Reviewing mutations in a helical minibinder against a response regulatory domain

A glutamate stands on a helix of the target, a response regulatory domain-containing protein from the Parcubacteria group, offering a charged group beside a run of nonpolar side chains. A 75-residue minibinder was modelled against this surface. All structures and binding effects described here were computed, and none was measured.

Target sequence: MKAFIIEDERMLLTALTAEFKKRGWEVVSAADGAEALALIRRRFQAHVVVLDLVLPKVDGFEVLRVLKGDPLLRKIPVVVLTNLSDETTIAAIVTAGGTDYMVKADYSLKETVGKIIEIAQRPKLNGEIKSQKPK

Starting binder: SRVVRRYLRSRRFRKLMAVVNAKLAPMSQAEQIVTLRRLIVVFRGLAAAAGGDRRLHHQASTRTWERMLREVKAQ

Predicted structure:
């Protein structure tokens, strides 16, 4: 299992990487949006993308748009992990990509990685199309 | 509650609704259902992680998404 982590804060990137690796995951990382797009345009493979929206050079909204605009890449789950907590911004993210969103300050490191792994490993219960489920 | 009523009348909530409605409008019914379910999951998480008035605001937004989901399914 491989995670692609796009995060410019070096301490957080290092901590996330270590926690994923402790759980047996491979990690590819980018510290800015330009590096992320370059890696995406090469032979990119991942089971989940962890994306910060606030990135230098190319912002995370542009990275998200690229990931969800490609028919093959949009199959990869994206978890937006950011400090932004404005409801309108969060709703814009969710409606633009159909993606999960986590506020960095609201979760511990282990909770964050645990939820991301759960999202990435979600089994298909009835083939490729799931039935409507109660909340 | 007085906090929830003030929030639902706020310029901030009206802006949120305008963004969501504009994004949902061109979607198919199936896309709207998936999108509203995602909004509900995310906003429940925001509410669970927040306290005070912020928790109440996120809960009110979540109930709005739940109502909209029921309305879309009834079409």
């Amino acid at each position: 299992m491989k995670a692609f982590i796009i995060e410019d804060e070096r301490m957080l990137l290092t901590a996330l990487t270590a926690e994923f690796k402790k759980r047996g995951w491979e990690v590819v990382s980018a510290a800015d949006g330009a590096e992320a797009l370059a890696l995406i345009r090469r032979r990119f493979q991942a089971h989940v993308v962890v994306l910060d929206l606030v990135l230098p050079k190319v912002d995370g909204f542009e990275v998200l748009r690229v990931l969800k605009g490609d028919p093959l890449l949009r199959k990869i789950p994206v978890v937006v992990l950011t400090n932004l907590s404005d409801e309108t911004t969060i709703a814009a993210i969710v409606t633009a990509g159909g993606t999960d969103y986590m506020v960095k300050a609201d979760y511990s490191l282990k909770e964050t990685v645990g939820k991301i792994i759960e999202i990435a490993q979600r089994p298909k219960l009835n083939g490729e199309i799931k039935s409507q489920k109660p909340k | 509650s007085r906090v929830v009523r003030r929030y639902l009348r706020s310029r901030r909530f009206r802006k949120l609704m305008a963004v969501v409605n504009a994004k949902l409008a061109p979607m198919s019914q199936a896309e709207q259902i998936v999108t509203l379910r995602r909004l509900i999951v995310v906003f429940r998480g925001l509410a669970a992680a927040a306290g005070g008035d912020r928790r109440l605001h996120h809960q009110a937004s979540t109930r709005t998404w739940e109502r909209m989901l029921r309305e879309v399914k009834a079409q």

That glutamate, target E87, began with hydrogen bonds from binder Y7, H58 and S61. The binder's third helix lay along target I90, A91 and V94 and reached the loop at D106. Each variant was compared with the parent, the best design up to then.

T to E at position 35, I to L at 40 and R to L at 44 were predicted to be very harmful. No reliable pose emerged. Of these, only binder T35 had made steady contact, with target T95, where a charge may fit poorly.

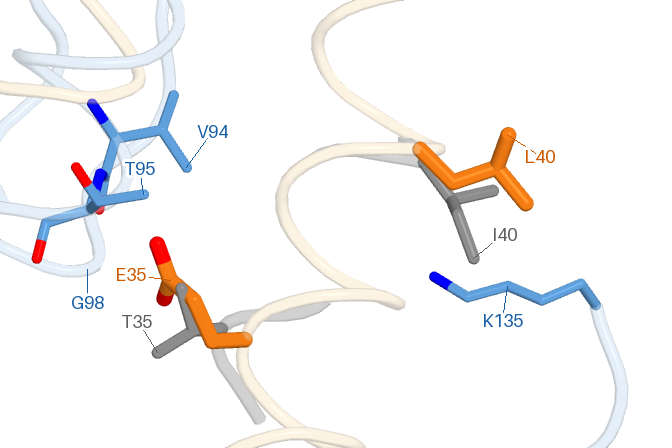
I40L and T35E overlaid on the parent's pose near target V94, T95 and G98, with old side chains gray, new ones orange and target residues blue. Dashes in these pictures mark polar contacts in a single prediction; the text goes by what most predictions agree on, which may be fewer bonds.

Y to F at position 7, F to N at 43 and A to V at 49 were likewise predicted to be strongly deleterious. Placement became uncertain. The mutations removed a hydroxyl that bonded to target E87 and a ring resting against it, and added nonpolar bulk beside target D106.

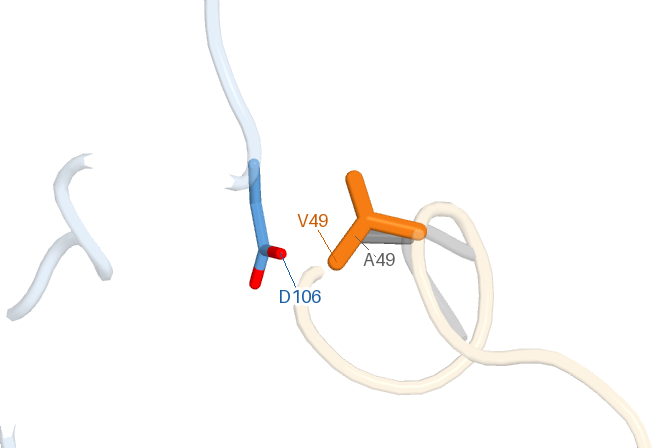
A49V overlaid on the parent's pose beside target D106.

Combining R to L at position 38, L to I at 46 and A to S at 49 was predicted to be harmful, again without a dependable pose. Binder R38 had lain against target V94 and hydrogen-bonded to the G98 backbone, a bond leucine's side chain cannot make.

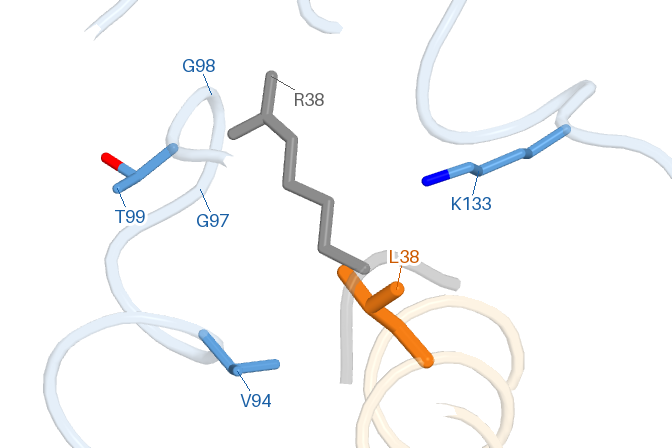
R38L near target V94, G98 and T99.

V to Q at position 41 was predicted to be neutral and was not kept. Valine had no regular partner, and glutamine only grazed E128 in the target's tail.

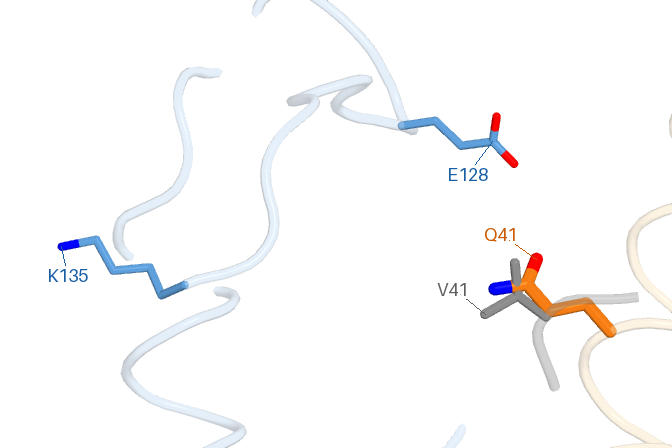
V41Q near target E128 and K135.

A to R at position 49 was predicted to be highly beneficial. Alanine had met only target D106, whereas arginine also lay against Y107. Its length and positive charge probably suited this acidic, aromatic loop. This variant became the parent.

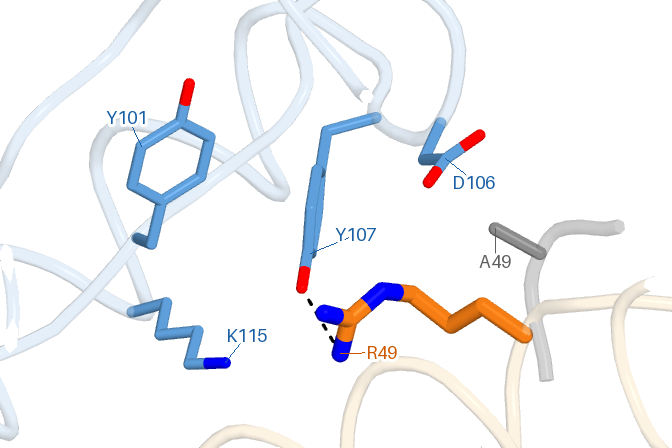
A49R among target Y101, D106, Y107 and K115.

V to T at position 19 was predicted to be harmless, and the parent stood. Threonine, shaped much like valine, retained contact with target T88 but not A92.

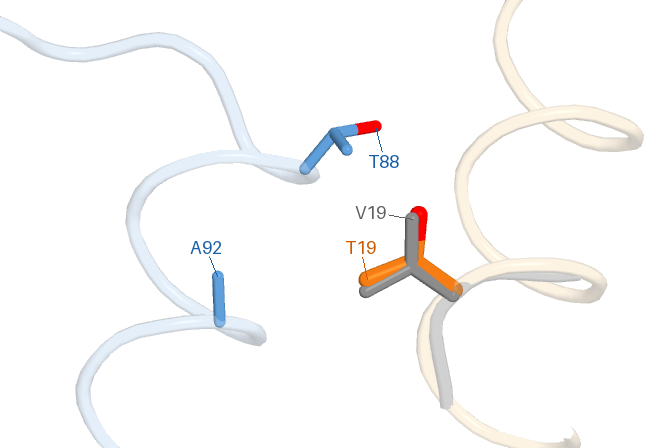
V19T beside target T88 and A92.

For F to Q at position 43, L to D at 46 and R to Y at 49, the predicted effect was severely deleterious. The binder could not be placed with confidence. Both nonpolar side chains covering target I90 had turned polar, and the positive charge near target D106 was gone.

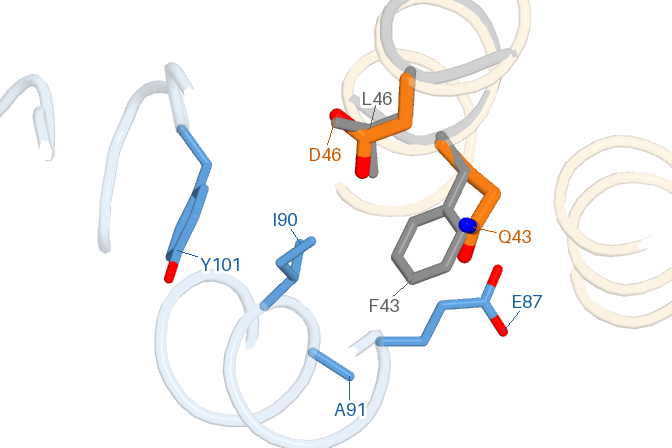
F43Q and L46D overlaid on the parent's pose near target E87, I90 and A91.

Y to F at position 7 with R to K at 38 was predicted to be harmful. Binder F7 could not hydrogen-bond to target E87 and scarcely reached it. Binder K38 stayed against target V94 and exchanged T99 for a salt bridge with D100. The pose shifted, and binder V42 and F43 left target V94 and I90 respectively, possibly outweighing the new bridge.

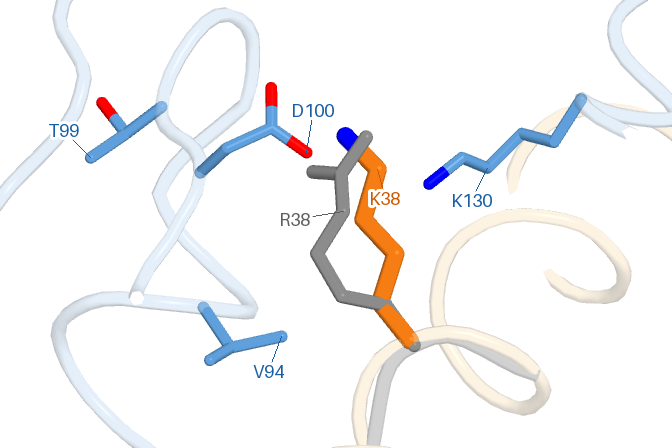
R38K near target V94, T99 and D100, with the parent overlaid on the new pose.

K to A at position 15, V to A at 42 and R to V at 44 were predicted to be very harmful. Binder V42 had lain against target V94 and D100, while alanine only skimmed I90 and V94. Lost packing is a plausible cause, since binder K15 had merely brushed target T88 and position 44 had no steady partner.

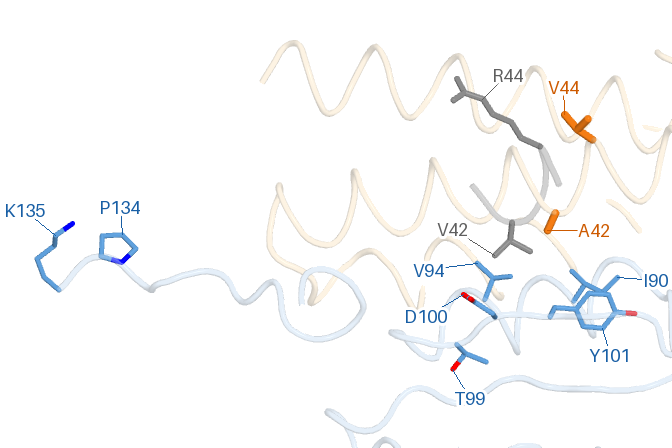
V42A and R44V near target I90, V94 and D100.

A strongly deleterious effect was also predicted for R to D at position 37, R to V at 44 and R to M at 49. Methionine hardly met target D106 and lost Y107, suggesting that length alone could not replace arginine. Positions 37 and 44 made no lasting contact, but the binder's reduced positive charge may also have mattered.

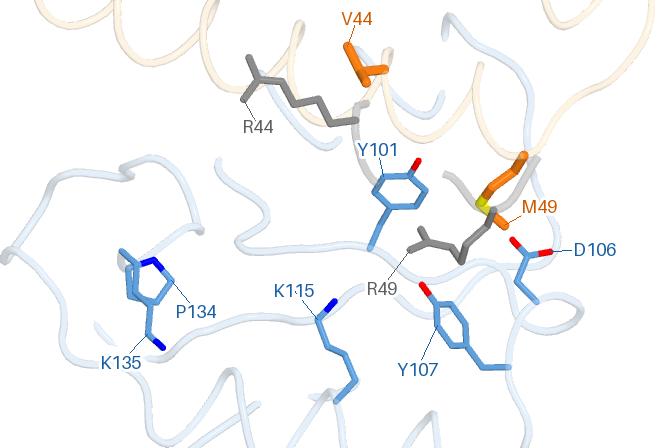
R49M and R44V with target Y101, D106 and Y107.

L to F at position 16 with V to T at 19 was predicted to be helpful. Leucine had touched only target E87, while the ring also covered T88 and A91. Threonine loosened the contact with target T88 and lost A92; its earlier neutrality pointed to phenylalanine as the likelier source of the gain. Binder R54 also acquired a salt bridge with target D106. Both mutations were carried forward.

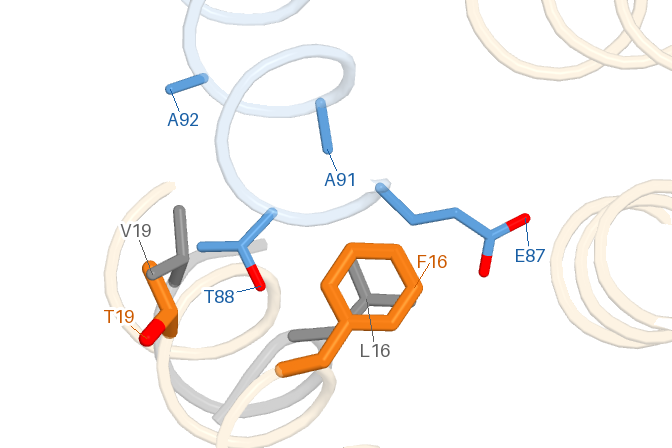
L16F and V19T against target E87, T88, A91 and A92.

V to K at position 34, R to I at 38 and V to I at 41 were predicted to be highly deleterious. No trustworthy pose remained. Only binder R38 had made firm contact, with target V94, and short, branched isoleucine may have been a poor substitute.

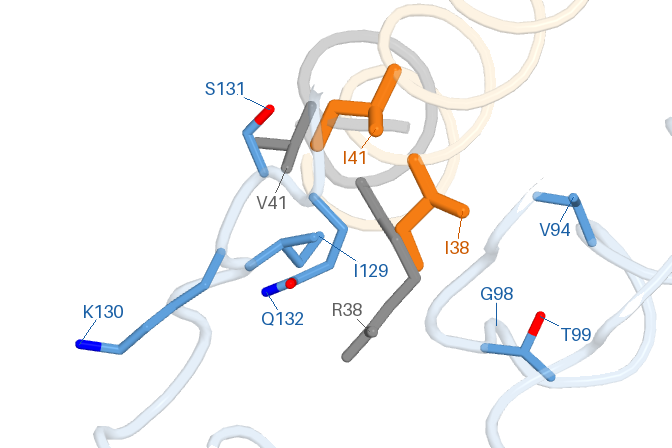
R38I and V41I near target V94, T99 and I129.

K to A at position 23 was predicted to be harmful. Lysine had spanned target A92 and T95, but alanine reached only T95. The bridge from binder R54 to target D106 also disappeared. Lysine's long carbon chain probably helped seat the second helix.

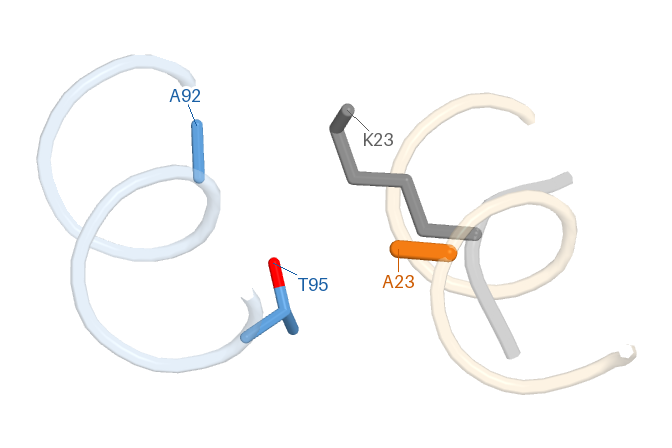
K23A beside target A92 and T95.

R to P at position 37 with V to I at 42 was predicted to be severely harmful. Position 37 lost a faint touch on target I129, and position 42 moved from V94 to I90 and Y101. In the shifted pose, binder R49 lost target Y107 and a salt bridge with E111. Proline may have distorted the third helix, although isoleucine was not tested separately.

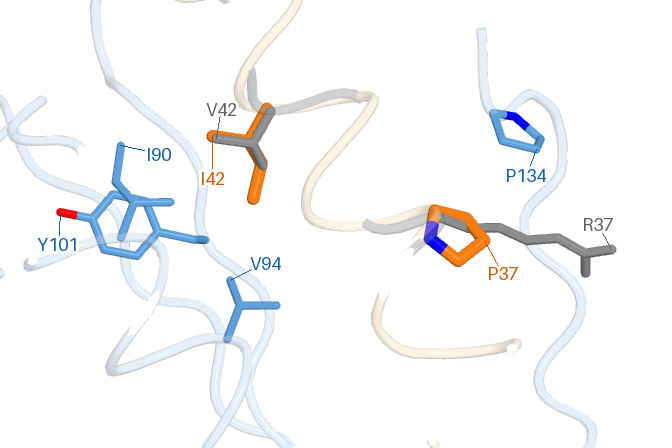
V42I and R37P near target I90, V94 and Y101, with the parent overlaid on the new pose.

G to N at position 45, H to R at 57 and H to Y at 58 were predicted to be beneficial. Binder R57 turned a marginal contact with target E87 into a salt bridge, and binder R12 formed another. Binder Y58 gave up histidine's bonds to target E87, instead hydrogen-bonding to the S85 backbone and covering I90. Position 45 stayed peripheral, brushing target K115 instead of Y107. Charge pairing and aromatic packing may both have contributed, and all three mutations entered the parent.

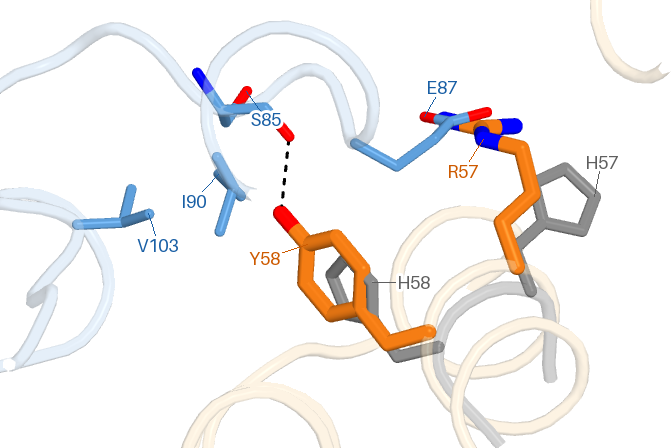
H58Y and H57R around target S85, E87 and I90.

F to L at position 16, V to R at 41 and L to A at 46 were predicted to be helpful. Binder R41 reached the target's strand region, making a salt bridge with D100 and a hydrogen bond to the T99 backbone, despite the like charge of nearby R122. These bonds may have outweighed the packing lost as position 16 withdrew from target T88 and A91, and position 46 from I90 and Y101. This became the parent.

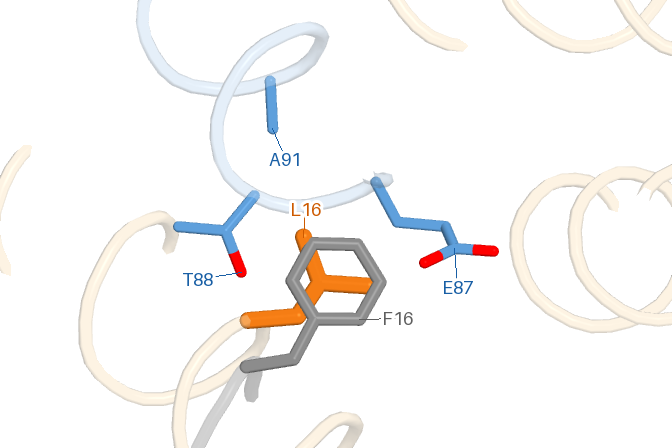
F16L beside target E87, T88 and A91.

V to S at position 42 with Y to M at 58 was predicted to be very deleterious. Serine only skimmed target V94 and D100, where valine had sat firmly. Methionine kept tyrosine's contacts with target E87 and I90 but lost the S85 backbone bond. Either loss could have been responsible.

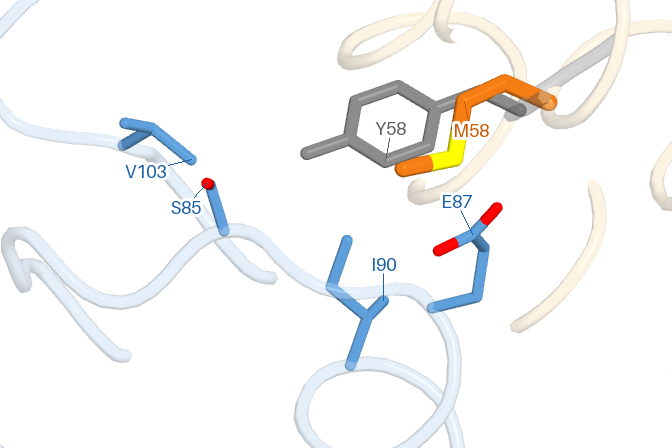
Y58M near target S85, E87 and I90.

R to K at position 41, R to E at 54 and Y to H at 58 were predicted to be strongly harmful. Lysine kept the bridge to target D100 but not the T99 backbone bond. Glutamate lost the bridge to target D106 and sat near E87, where repulsion would be expected. Histidine made none of tyrosine's contacts.

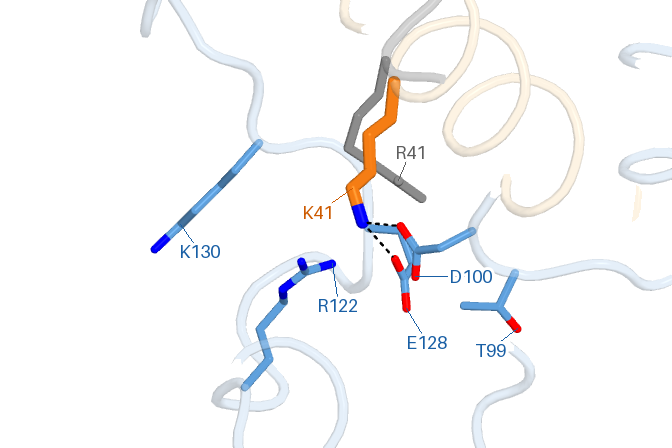
R41K near target T99, D100 and R122.

The best design overall carried T19, R41, N45, A46, R49, R57 and Y58, with position 16 restored to leucine. Its interface was modelled with confidence, and it was predicted to bind far better than the start.

Final binder: SRVVRRYLRSRRFRKLMATVNAKLAPMSQAEQIVTLRRLIRVFRNAAARAGGDRRLRYQASTRTWERMLREVKAQ

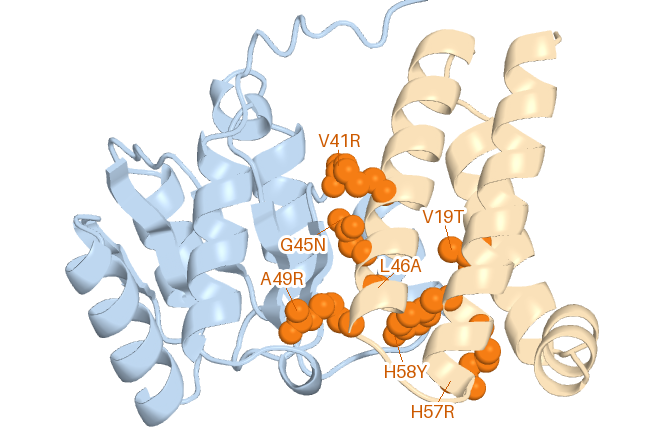
The final complex, with the target pale blue, the binder pale orange and side chains differing from the start as orange spheres.

The predictions favored arginines facing this target's acidic residues: binder position 49 at D106, Y107 and E111, position 54 at D106, position 57 at E87, and position 41 at D100 and the T99 backbone. Only position 49 was isolated as a large gain. Over target I90, A91 and V94, they favored nonpolar binder L39, V42 and F43, flanked by the long chains of K23 and R38, with Y58 bonding to the target's S85 backbone. Binder position 19 accepted valine or threonine, and the best design managed without bulky residues at 16 and 46.

The predictions disfavored shortening binder K23. Less certainly, because the mutations came in groups, they argued against replacing R38, R49 or Y58, shrinking V42, making F43 polar, putting proline in the third helix, or bringing a negative charge near target E87.